The site on ribonuclease P protein component 2 from Candidatus Micrarchaeota posed a mixed chemical problem. Its strands carried aromatic and aliphatic side chains among arginines, lysines and acids, so an antibody Fv had to cover nonpolar surface without leaving charges buried and unpaired. All structures here were predicted, and every effect on binding was a computational judgment of the modelled interface, not a measurement.

Target: MIPTMREKRRYIHFKLECNRRLSETEAKDELYNAILSFLGELGFSKANPRLVEFNDNSGILMCCNPEVQRVKAALALVDKIKGENGCIRVLKVSGMIGKLQ

Starting Fv: VH: QVKLVQSGAEVKKPGASVKVSCKASGYTFTDYNIAWVRQAPGQGLEWIGEIDPEDGETNYAQKFQGRATMTADTSTSTVYMELSSLRSEDTAVYYCARKIPVGSIMSVWGQGTTVTVSS VL: DIQMTQSPSSLSASVGDRVTITCQASQDIDNALNWYQQKPGKAPKLLIYYAEERGSGVPSRFSGSGSGTDYTFTISSLQPEDIATYYCQQGYDSPSTFGGGTKVEIK

Folding the sequences together gives this model.
Amino acid sequence: MIPTMREKRRYIHFKLECNRRLSETEAKDELYNAILSFLGELGFSKANPRLVEFNDNSGILMCCNPEVQRVKAALALVDKIKGENGCIRVLKVSGMIGKLQ
Amino acid sequence: QVKLVQSGAEVKKPGASVKVSCKASGYTFTDYNIAWVRQAPGQGLEWIGEIDPEDGETNYAQKFQGRATMTADTSTSTVYMELSSLRSEDTAVYYCARKIPVGSIMSVWGQGTTVTVSS
Amino acid sequence: DIQMTQSPSSLSASVGDRVTITCQASQDIDNALNWYQQKPGKAPKLLIYYAEERGSGVPSRFSGSGSGTDYTFTISSLQPEDIATYYCQQGYDSPSTFGGGTKVEIK
């Protein structure tokens, strides 16, 4: 394996904008399916997305740093949530606080 | 269920060291950092530092740099915090907390470990 | 280090009252502001993160607002079980720092 810099995690603060409140499980399904649909199986595996916080249609999604722009693109393409009109607003993308250099 | 369970109370003399454990369960241990926060009697909360269990990377408040040492054992899902050269002002309850690094969000806390440093 | 100035240090209110606690940071912290509740003898509990987002299982009477350096935590209708000390905390820069706390009592 070629030595590389260790990949770092990025965190995406997001809001689900739709007419219903989703459970954590429903939100995870919507987010992961959107990412899988856009990136495919290989891209999904590389991004390794994880929902790390969710409540009241807002949350934090973790992914591998090299893939963050593709994950953001996947989320930006969403126009249906649970089959109804909706979108996913990305509010902030960051790494670890105090180590974002 | 997400849970952090800490080791029991300690009584130490000035100049000694203490090592407090924090065992995590109910979540993927390496997905979150563990932060340590202390509270002296009748006082507010003070952040000591944190560890990323995935790679062992640590970050300490300047006040504790050189005295605090944090380690993680992924095989037991346990973090340890050691504080050396204890003084009476180190008497406090020491908490571990599961931390989402962005925003420093401490969503789940251990029960606390009382450390008493008496002359 | 970012200093967090929390006020008031204590307050006394009746059940049903609206309670407001403020927190001011020594610099802009870009909404990286969390609120915790701590009951006597217990660990702190996260109530609000990112200035306005309620933590899981947190009652809707708890809310947060603010931006920049100025943040507000509100209990819309104080309940007996809300007797506690409340802390703000900035998560913008290391070291993470806490406000001095606000002790809330029922009169």
């Amino acid at each position: 394996m070629i030595p590389t810099m260790r990949e770092k995690r990025r965190y995406i603060h997001f809001k689900l904008e739709c007419n219903r409140r989703l459970s954590e499980t429903e939100a995870k399904d919507e987010l992961y399916n959107a990412i899988l649909s856009f990136l495919g199986e290989l891209g999904f595996s590389k991004a390794n997305p994880r929902l790390v916080e969710f409540n009241d249609n807002s949350g934090i999604l973790m992914c591998c740093n090299p893939e963050v722009q593709r994950v953001k693109a996947a989320l930006a393409l969403v126009d249906k949530i649970k089959g109804e009109n909706g979108c996913i607003r990305v509010l902030k993308v960051s790494g670890m606080i105090g180590k974002l250099q | 269920q997400v849970k952090l369970v800490q080791s029991g109370a300690e009584v130490k003399k000035p100049g000694a060291s203490v090592k407090v454990s924090c065992k995590a369960s109910g979540y993927t241990f390496t997905d979150y950092n563990i932060a340590w926060v202390r509270q002296a009697p009748g006082q507010g909360l003070e952040w000591i530092g944190e560890i990323d269990p995935e790679d062992g990377e640590t970050n300490y408040a300047q006040k504790f740099q050189g005295r605090a040492t944090m380690t993680a054992d992924t095989s037991t899902s346990t973090v340890y915090m050691e504080l050396s050269s204890l003084r009476s002002e180190d008497t406090a309850v020491y908490y571990c907390a599961r931390k989402i690094p962005v925003g420093s969000i401490m969503s789940v806390w251990g029960q606390g470990t009382t450390v008493t440093v008496s002359s | 280090d970012i200093q967090m100035t929390q006020s008031p240090s204590s307050l006394s209110a009746s059940v049903g009252d609206r309670v407001t606690i403020t927190c001011q940071a020594s610099q802009d912290i870009d909404n990286a502001l969390n609120w915790y509740q701590q009951k006597p003898g217990k660990a702190p509990k996260l109530l609000i993160y990112y200035a306005e987002e309620r933590g899981s299982g947190v009652p809707s009477r708890f809310s947060g607002s603010g931006s920049g350096t100025d943040y507000t935590f509100t209990i819309s209708s104080l309940q007996p079980e809300d007797i506690a000390t409340y802390y703000c905390q900035q998560g913008y820069d290391s070291p993470s720092t806490f406000g001095g706390g606000t002790k809330v009592e029922i009169k």

Numbering runs sequentially along each chain. H: and L: mark the binder's heavy and light chains, and residues without a prefix belong to the target.

## Mutant 1: H:55, L:50 and L:91

Leucine in place of H:Asp55, arginine in place of L:Tyr50 and leucine in place of L:Gly91 were together expected to lower affinity sharply from the starting design. The tyrosine, in CDR-L2, had rested against His13, while H:Asp55 and L:Gly91 only grazed Arg6 and Ile97. The mutant could not be placed reliably on the target, so no single change could be blamed.

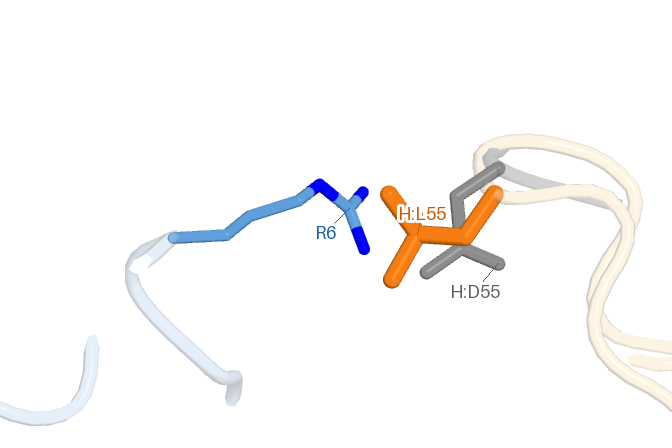
Leucine in place of H:Asp55 near Arg6, laid onto the earlier design's pose, with the old side chain gray, the new one orange and the target blue. In every panel, a dashed line is a polar contact in that particular model; only those that persist from model to model count as bonds in the text.

## Mutant 2: H:102

With isoleucine in place of H:Val102, the predicted grip was tighter than before. This CDR-H3 residue kept its packing against Tyr11 and Ile60 and now also reached Lys92, Val93 and Ser94. The extra carbon probably filled spare room on the strands while preserving the branched shape. This became the running best.

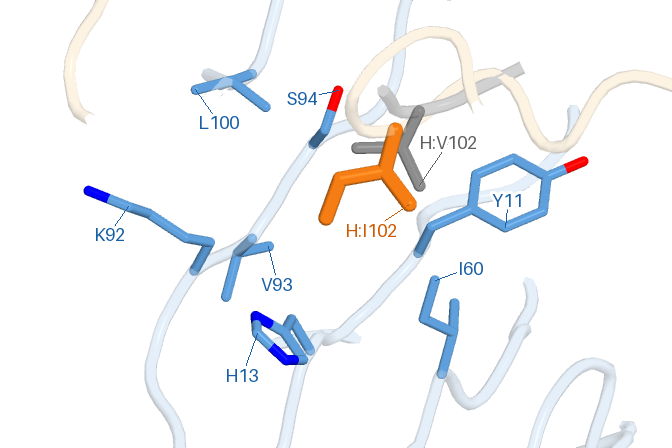
Isoleucine in place of H:Val102, with Tyr11, Ile60, Lys92, Val93 and Ser94.

## Mutant 3: H:101

Relative to the running best, arginine in place of H:Pro101 probably bound far worse. The proline had lain against Tyr11, and the mutant had no dependable pose. Losing the ring may have loosened CDR-H3, and a long cation may have been unwelcome near Arg9.

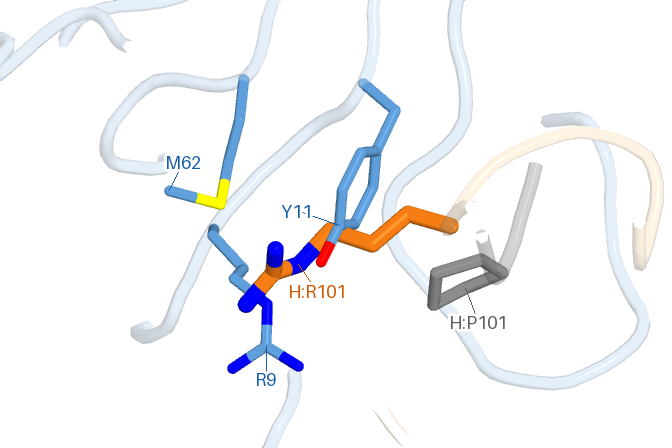
Arginine in place of H:Pro101, laid onto the earlier design's pose, with Arg9, Tyr11 and Met62.

## Mutant 4: H:32

With isoleucine in place of H:Tyr32, the binder outperformed the running best in the model. The CDR-H1 tyrosine had both packed against Val52 and hydrogen-bonded to its backbone. Isoleucine kept the packing, and H:Arg98 took over the hydrogen bond, perhaps because the smaller neighbor gave it access. The change was carried forward.

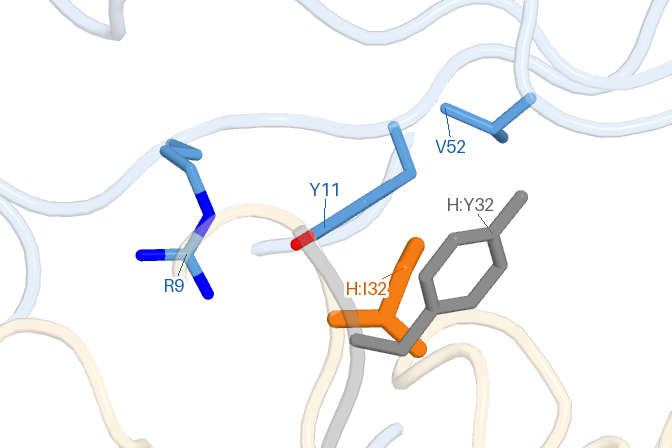
Isoleucine in place of H:Tyr32, with Arg9, Tyr11 and Val52.

## Mutant 5: H:30 and L:56

Computationally, the binder carrying proline in place of H:Thr30 and leucine in place of L:Ser56 bound comparably to the running best. A backbone hydrogen bond from H:30 to Arg9 faded to a light touch, while the leucine settled against Asn55, which serine had only brushed. The effects may have cancelled, or both may have been minor. Neither change was kept.

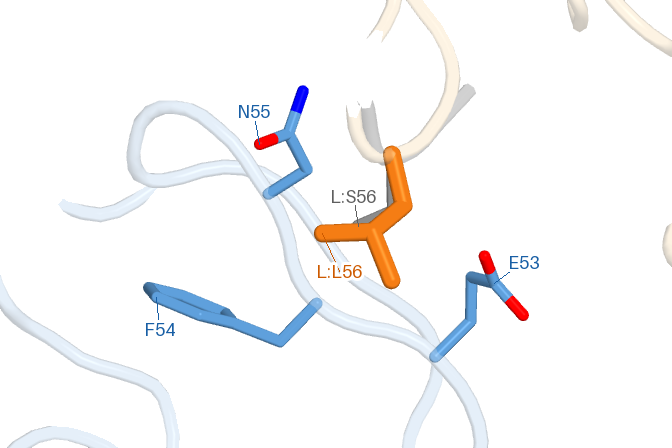
Leucine in place of L:Ser56, with the target's Glu53, Phe54 and Asn55.

## Mutant 6: H:30 and H:101

With valine in place of H:Thr30 and glutamine in place of H:Pro101, the modelled complex seemed more loosely bound. Valine retained the backbone bond to Arg9 and glutamine still lay against Tyr11, but L:Glu52 and L:Glu53 lost their salt bridges to Lys15. Given mutant 3, removing the proline was the likelier cause, though this pair could not establish that.

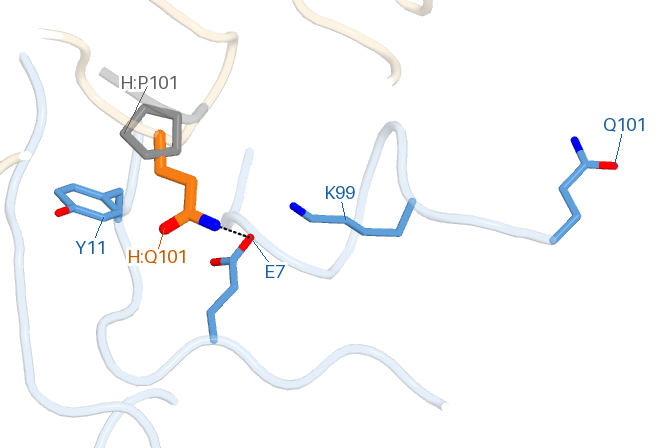
Glutamine in place of H:Pro101, with Glu7, Tyr11, Lys99 and Gln101.

## Mutant 7: L:30

Glutamate in place of L:Asp30 was expected to leave affinity intact. Either acid at this CDR-L1 position formed a salt bridge with Lys92, whose flexible side chain presumably absorbed the difference in length. L:Glu53 gained a hydrogen bond to His13 without evident benefit, and the aspartate stayed.

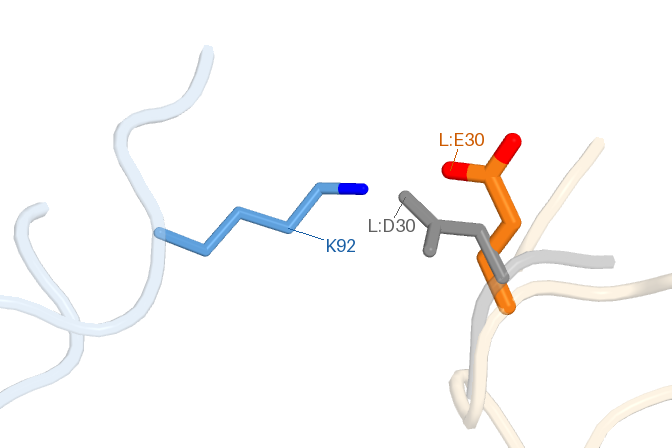
Glutamate in place of L:Asp30, with Lys92.

## Mutant 8: H:55 and L:96

With tyrosine in place of H:Asp55 and asparagine in place of L:Ser96, the predicted grip was looser than before. In the running best, the CDR-H2 aspartate formed a salt bridge with Lys8. Tyrosine traded that for packing against Arg6 and a hydrogen bond to the Glu7 backbone, while neither residue at L:96 made steady contact. The lost charge pair was a plausible, though not isolated, cause.

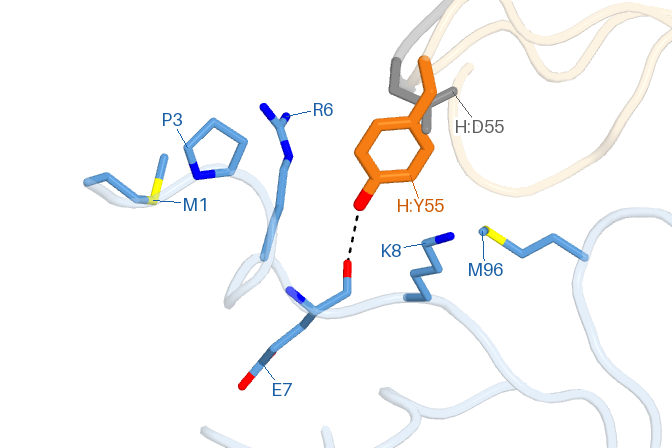
Tyrosine in place of H:Asp55, with Arg6, Glu7 and Lys8.

## Mutant 9: L:30, L:54 and L:55

Relative to the running best, a mutant with isoleucine in place of L:Asp30, tryptophan in place of L:Arg54 and isoleucine in place of L:Gly55 probably bound much worse. Salt bridges from L:30 to Lys92 and from L:54 to Asp56 disappeared, leaving backbone hydrogen bonds to Lys92 and Asn55. L:55 exchanged its own backbone bond to Asn55 for packing against the target's Glu53. Nonpolar groups were likely poor partners for these charged residues.

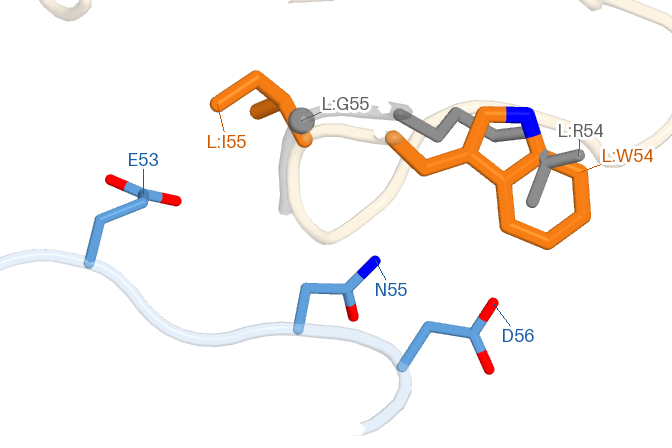
Tryptophan in place of L:Arg54 and isoleucine in place of L:Gly55, with the target's Glu53, Asn55 and Asp56.

## Mutant 10: H:98

With leucine in place of H:Arg98, the binder was predicted to underperform the running best by a wide margin. No reliable pose emerged. Leucine could not supply the side-chain hydrogen bond to the Val52 backbone that this CDR-H3 arginine had inherited in mutant 4, and it also removed a positive charge near the target's Glu53.

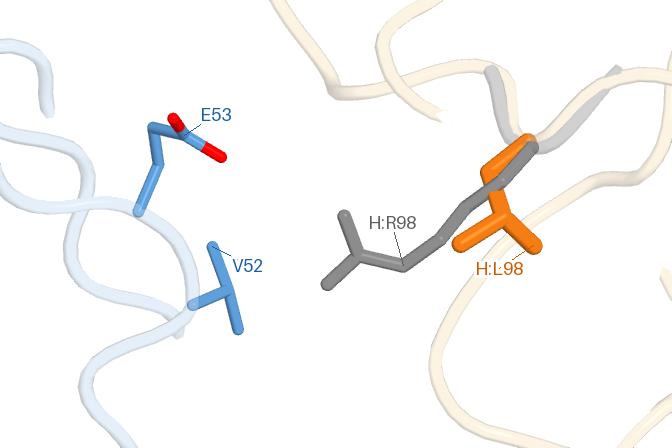
Leucine in place of H:Arg98, laid onto the earlier design's pose, with the target's Val52 and Glu53.

## Mutant 11: L:53

Computationally, the binder carrying leucine in place of L:Glu53 bound unfavorably compared with the running best. The CDR-L2 glutamate had packed against His13, paired with Lys15 and hydrogen-bonded to Ser58. Leucine merely leaned on Ser58, and L:Glu52 also let go of Lys15. It apparently offered too little packing to repay the lost polar contacts.

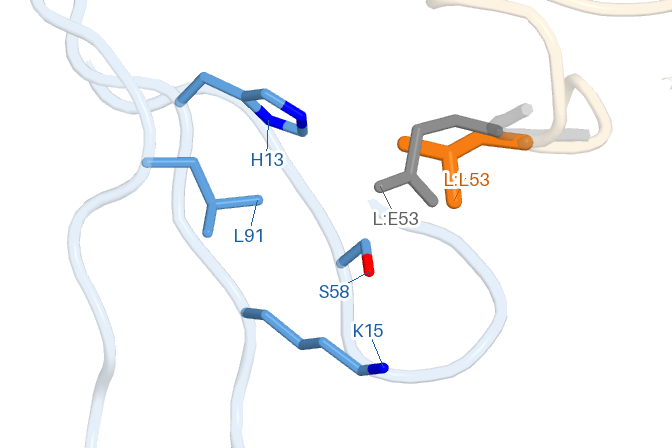
Leucine in place of L:Glu53, with His13, Lys15, Ser58 and Leu91.

## Mutant 12: L:53 and L:55

With phenylalanine in place of L:Glu53 and glutamine in place of L:Gly55, the modelled complex seemed more tightly bound. The salt bridges to Lys15 were again lost, but the ring spanned His13, Ser58 and Leu91, and framework L:Tyr49 also came against His13.

Glutamine gave up the glycine's backbone bond to Asn55 and hydrogen-bonded to the target's Glu53. That acid also gained packing from H:Ile100 and a salt bridge from H:Arg98, which left the Val52 backbone. Either change could have contributed, and both were carried forward.

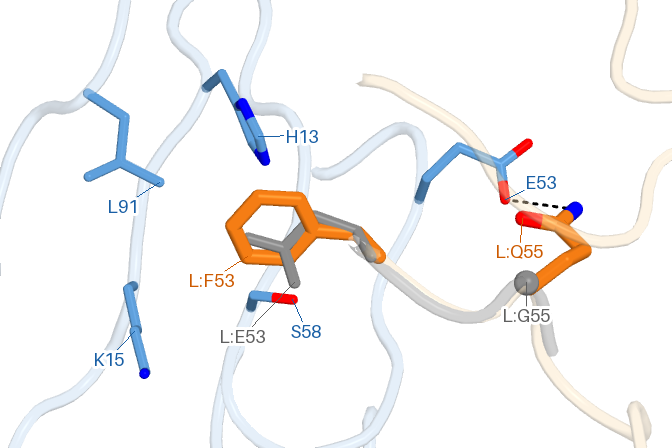
Phenylalanine in place of L:Glu53 and glutamine in place of L:Gly55, with the target's His13, Lys15, Glu53, Ser58 and Leu91.

## Mutant 13: L:50, L:92 and L:96

Glutamine in place of L:Tyr50, aspartate in place of L:Tyr92 and tryptophan in place of L:Ser96 were together expected to raise affinity. Glutamine stayed against His13 but dropped the tyrosine's contact with Lys92, to which L:Asp30 gained a backbone hydrogen bond. In CDR-L3, aspartate swapped a backbone bond with Leu100 for a salt bridge to Lys99, and tryptophan reached Leu100 and Gln101 where serine had made no steady contact. H:Asn33 lost a hydrogen bond to Arg9.

A better hold on the target's C-terminal loop may have explained the gain, though no change was isolated. The mutant became the running best.

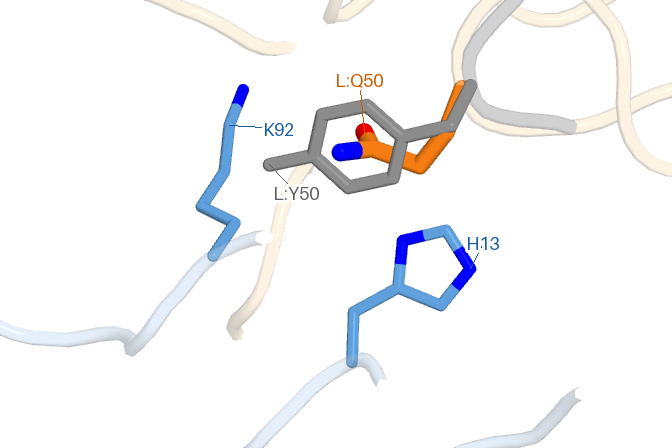
Glutamine in place of L:Tyr50, with His13 and Lys92.

## Mutant 14: H:33

With glycine in place of H:Asn33, the predicted grip was far looser than before. The asparagine only skimmed Arg9, and glycine only skimmed Met96. However, H:Asp31 lost its backbone bond to Arg9 and H:Ile100 came off Tyr11, suggesting that the asparagine had braced CDR-H1 and the neighboring CDR-H3.

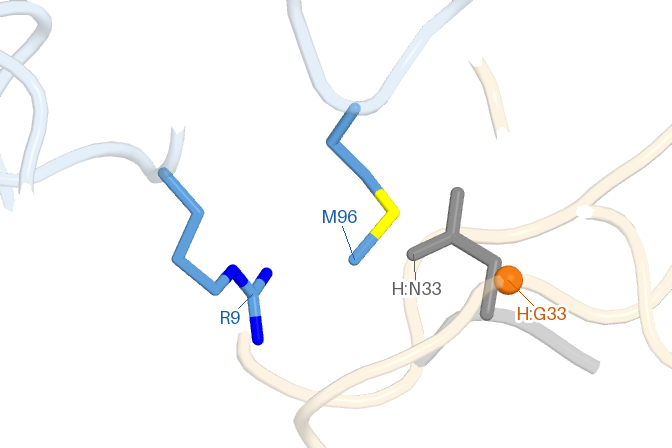
Glycine in place of H:Asn33, with Arg9 and Met96.

## Mutant 15: L:53

Relative to the running best, leucine in place of L:Phe53 probably bound far worse. Leucine still touched His13 and Ser58 but fell short of Leu91, and a new hydrogen bond from H:Thr28 to Arg50 did not compensate. Together with mutant 11, this suggested that the ring's reach and flat face mattered more than hydrophobicity alone.

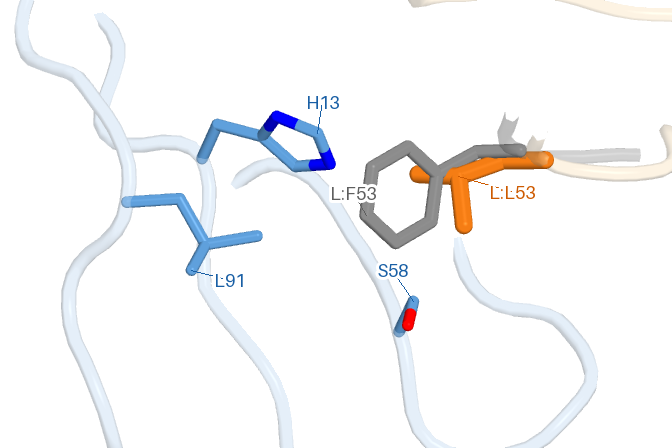
Leucine in place of L:Phe53, with His13, Ser58 and Leu91.

## What the predictions favored

Mutant 13 was the best design overall, with a confidently modelled interface and much stronger predicted binding than the start. It carried H:Ile32, H:Ile102, L:Gln50, L:Phe53, L:Gln55, L:Asp92 and L:Trp96.

Final Fv: VH: QVKLVQSGAEVKKPGASVKVSCKASGYTFTDINIAWVRQAPGQGLEWIGEIDPEDGETNYAQKFQGRATMTADTSTSTVYMELSSLRSEDTAVYYCARKIPIGSIMSVWGQGTTVTVSS VL: DIQMTQSPSSLSASVGDRVTITCQASQDIDNALNWYQQKPGKAPKLLIYQAEFRQSGVPSRFSGSGSGTDYTFTISSLQPEDIATYYCQQGDDSPWTFGGGTKVEIK

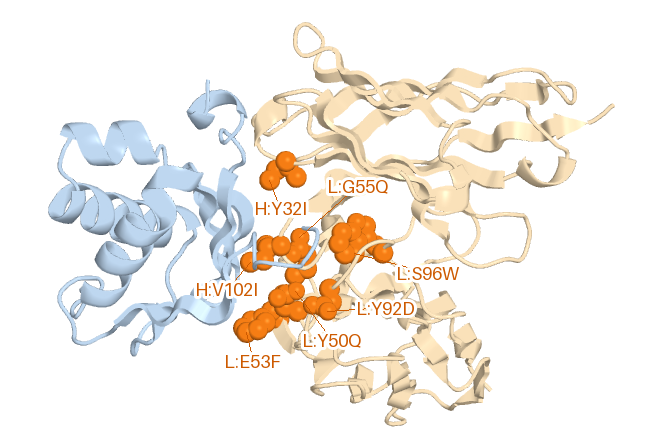
The whole final complex, with the target pale blue, the binder pale orange and the side chains that differ from the start as orange spheres.

Over the strands, the predictions favored close nonpolar packing: H:Ile100, H:Pro101 and H:Ile102 around Tyr11 and Ile60, H:Ile32 on Val52, and an aromatic ring at L:53 spanning His13, Ser58 and Leu91. Tryptophan at L:96 against Leu100 and Gln101 also fitted, though it was only tested alongside other changes.

Around that core, they favored complementary charge. Acids at H:31, H:52, H:54, H:55 and H:57 faced Lys8, Arg9 and Arg50, and acids at L:30 and L:92 met Lys92 and Lys99. H:Arg98 and L:Gln55 engaged the target's Glu53. The salt bridges to Lys15 were dispensable in a design with phenylalanine at L:53 and glutamine at L:55.

The predictions argued against replacing H:Pro101, putting leucine at H:98 or L:53, and trading charge pairs for hydrophobic bulk without a matching gain in packing. They also disfavored glycine at H:33, where a side chain with little direct contact appeared to support the loops that did the binding.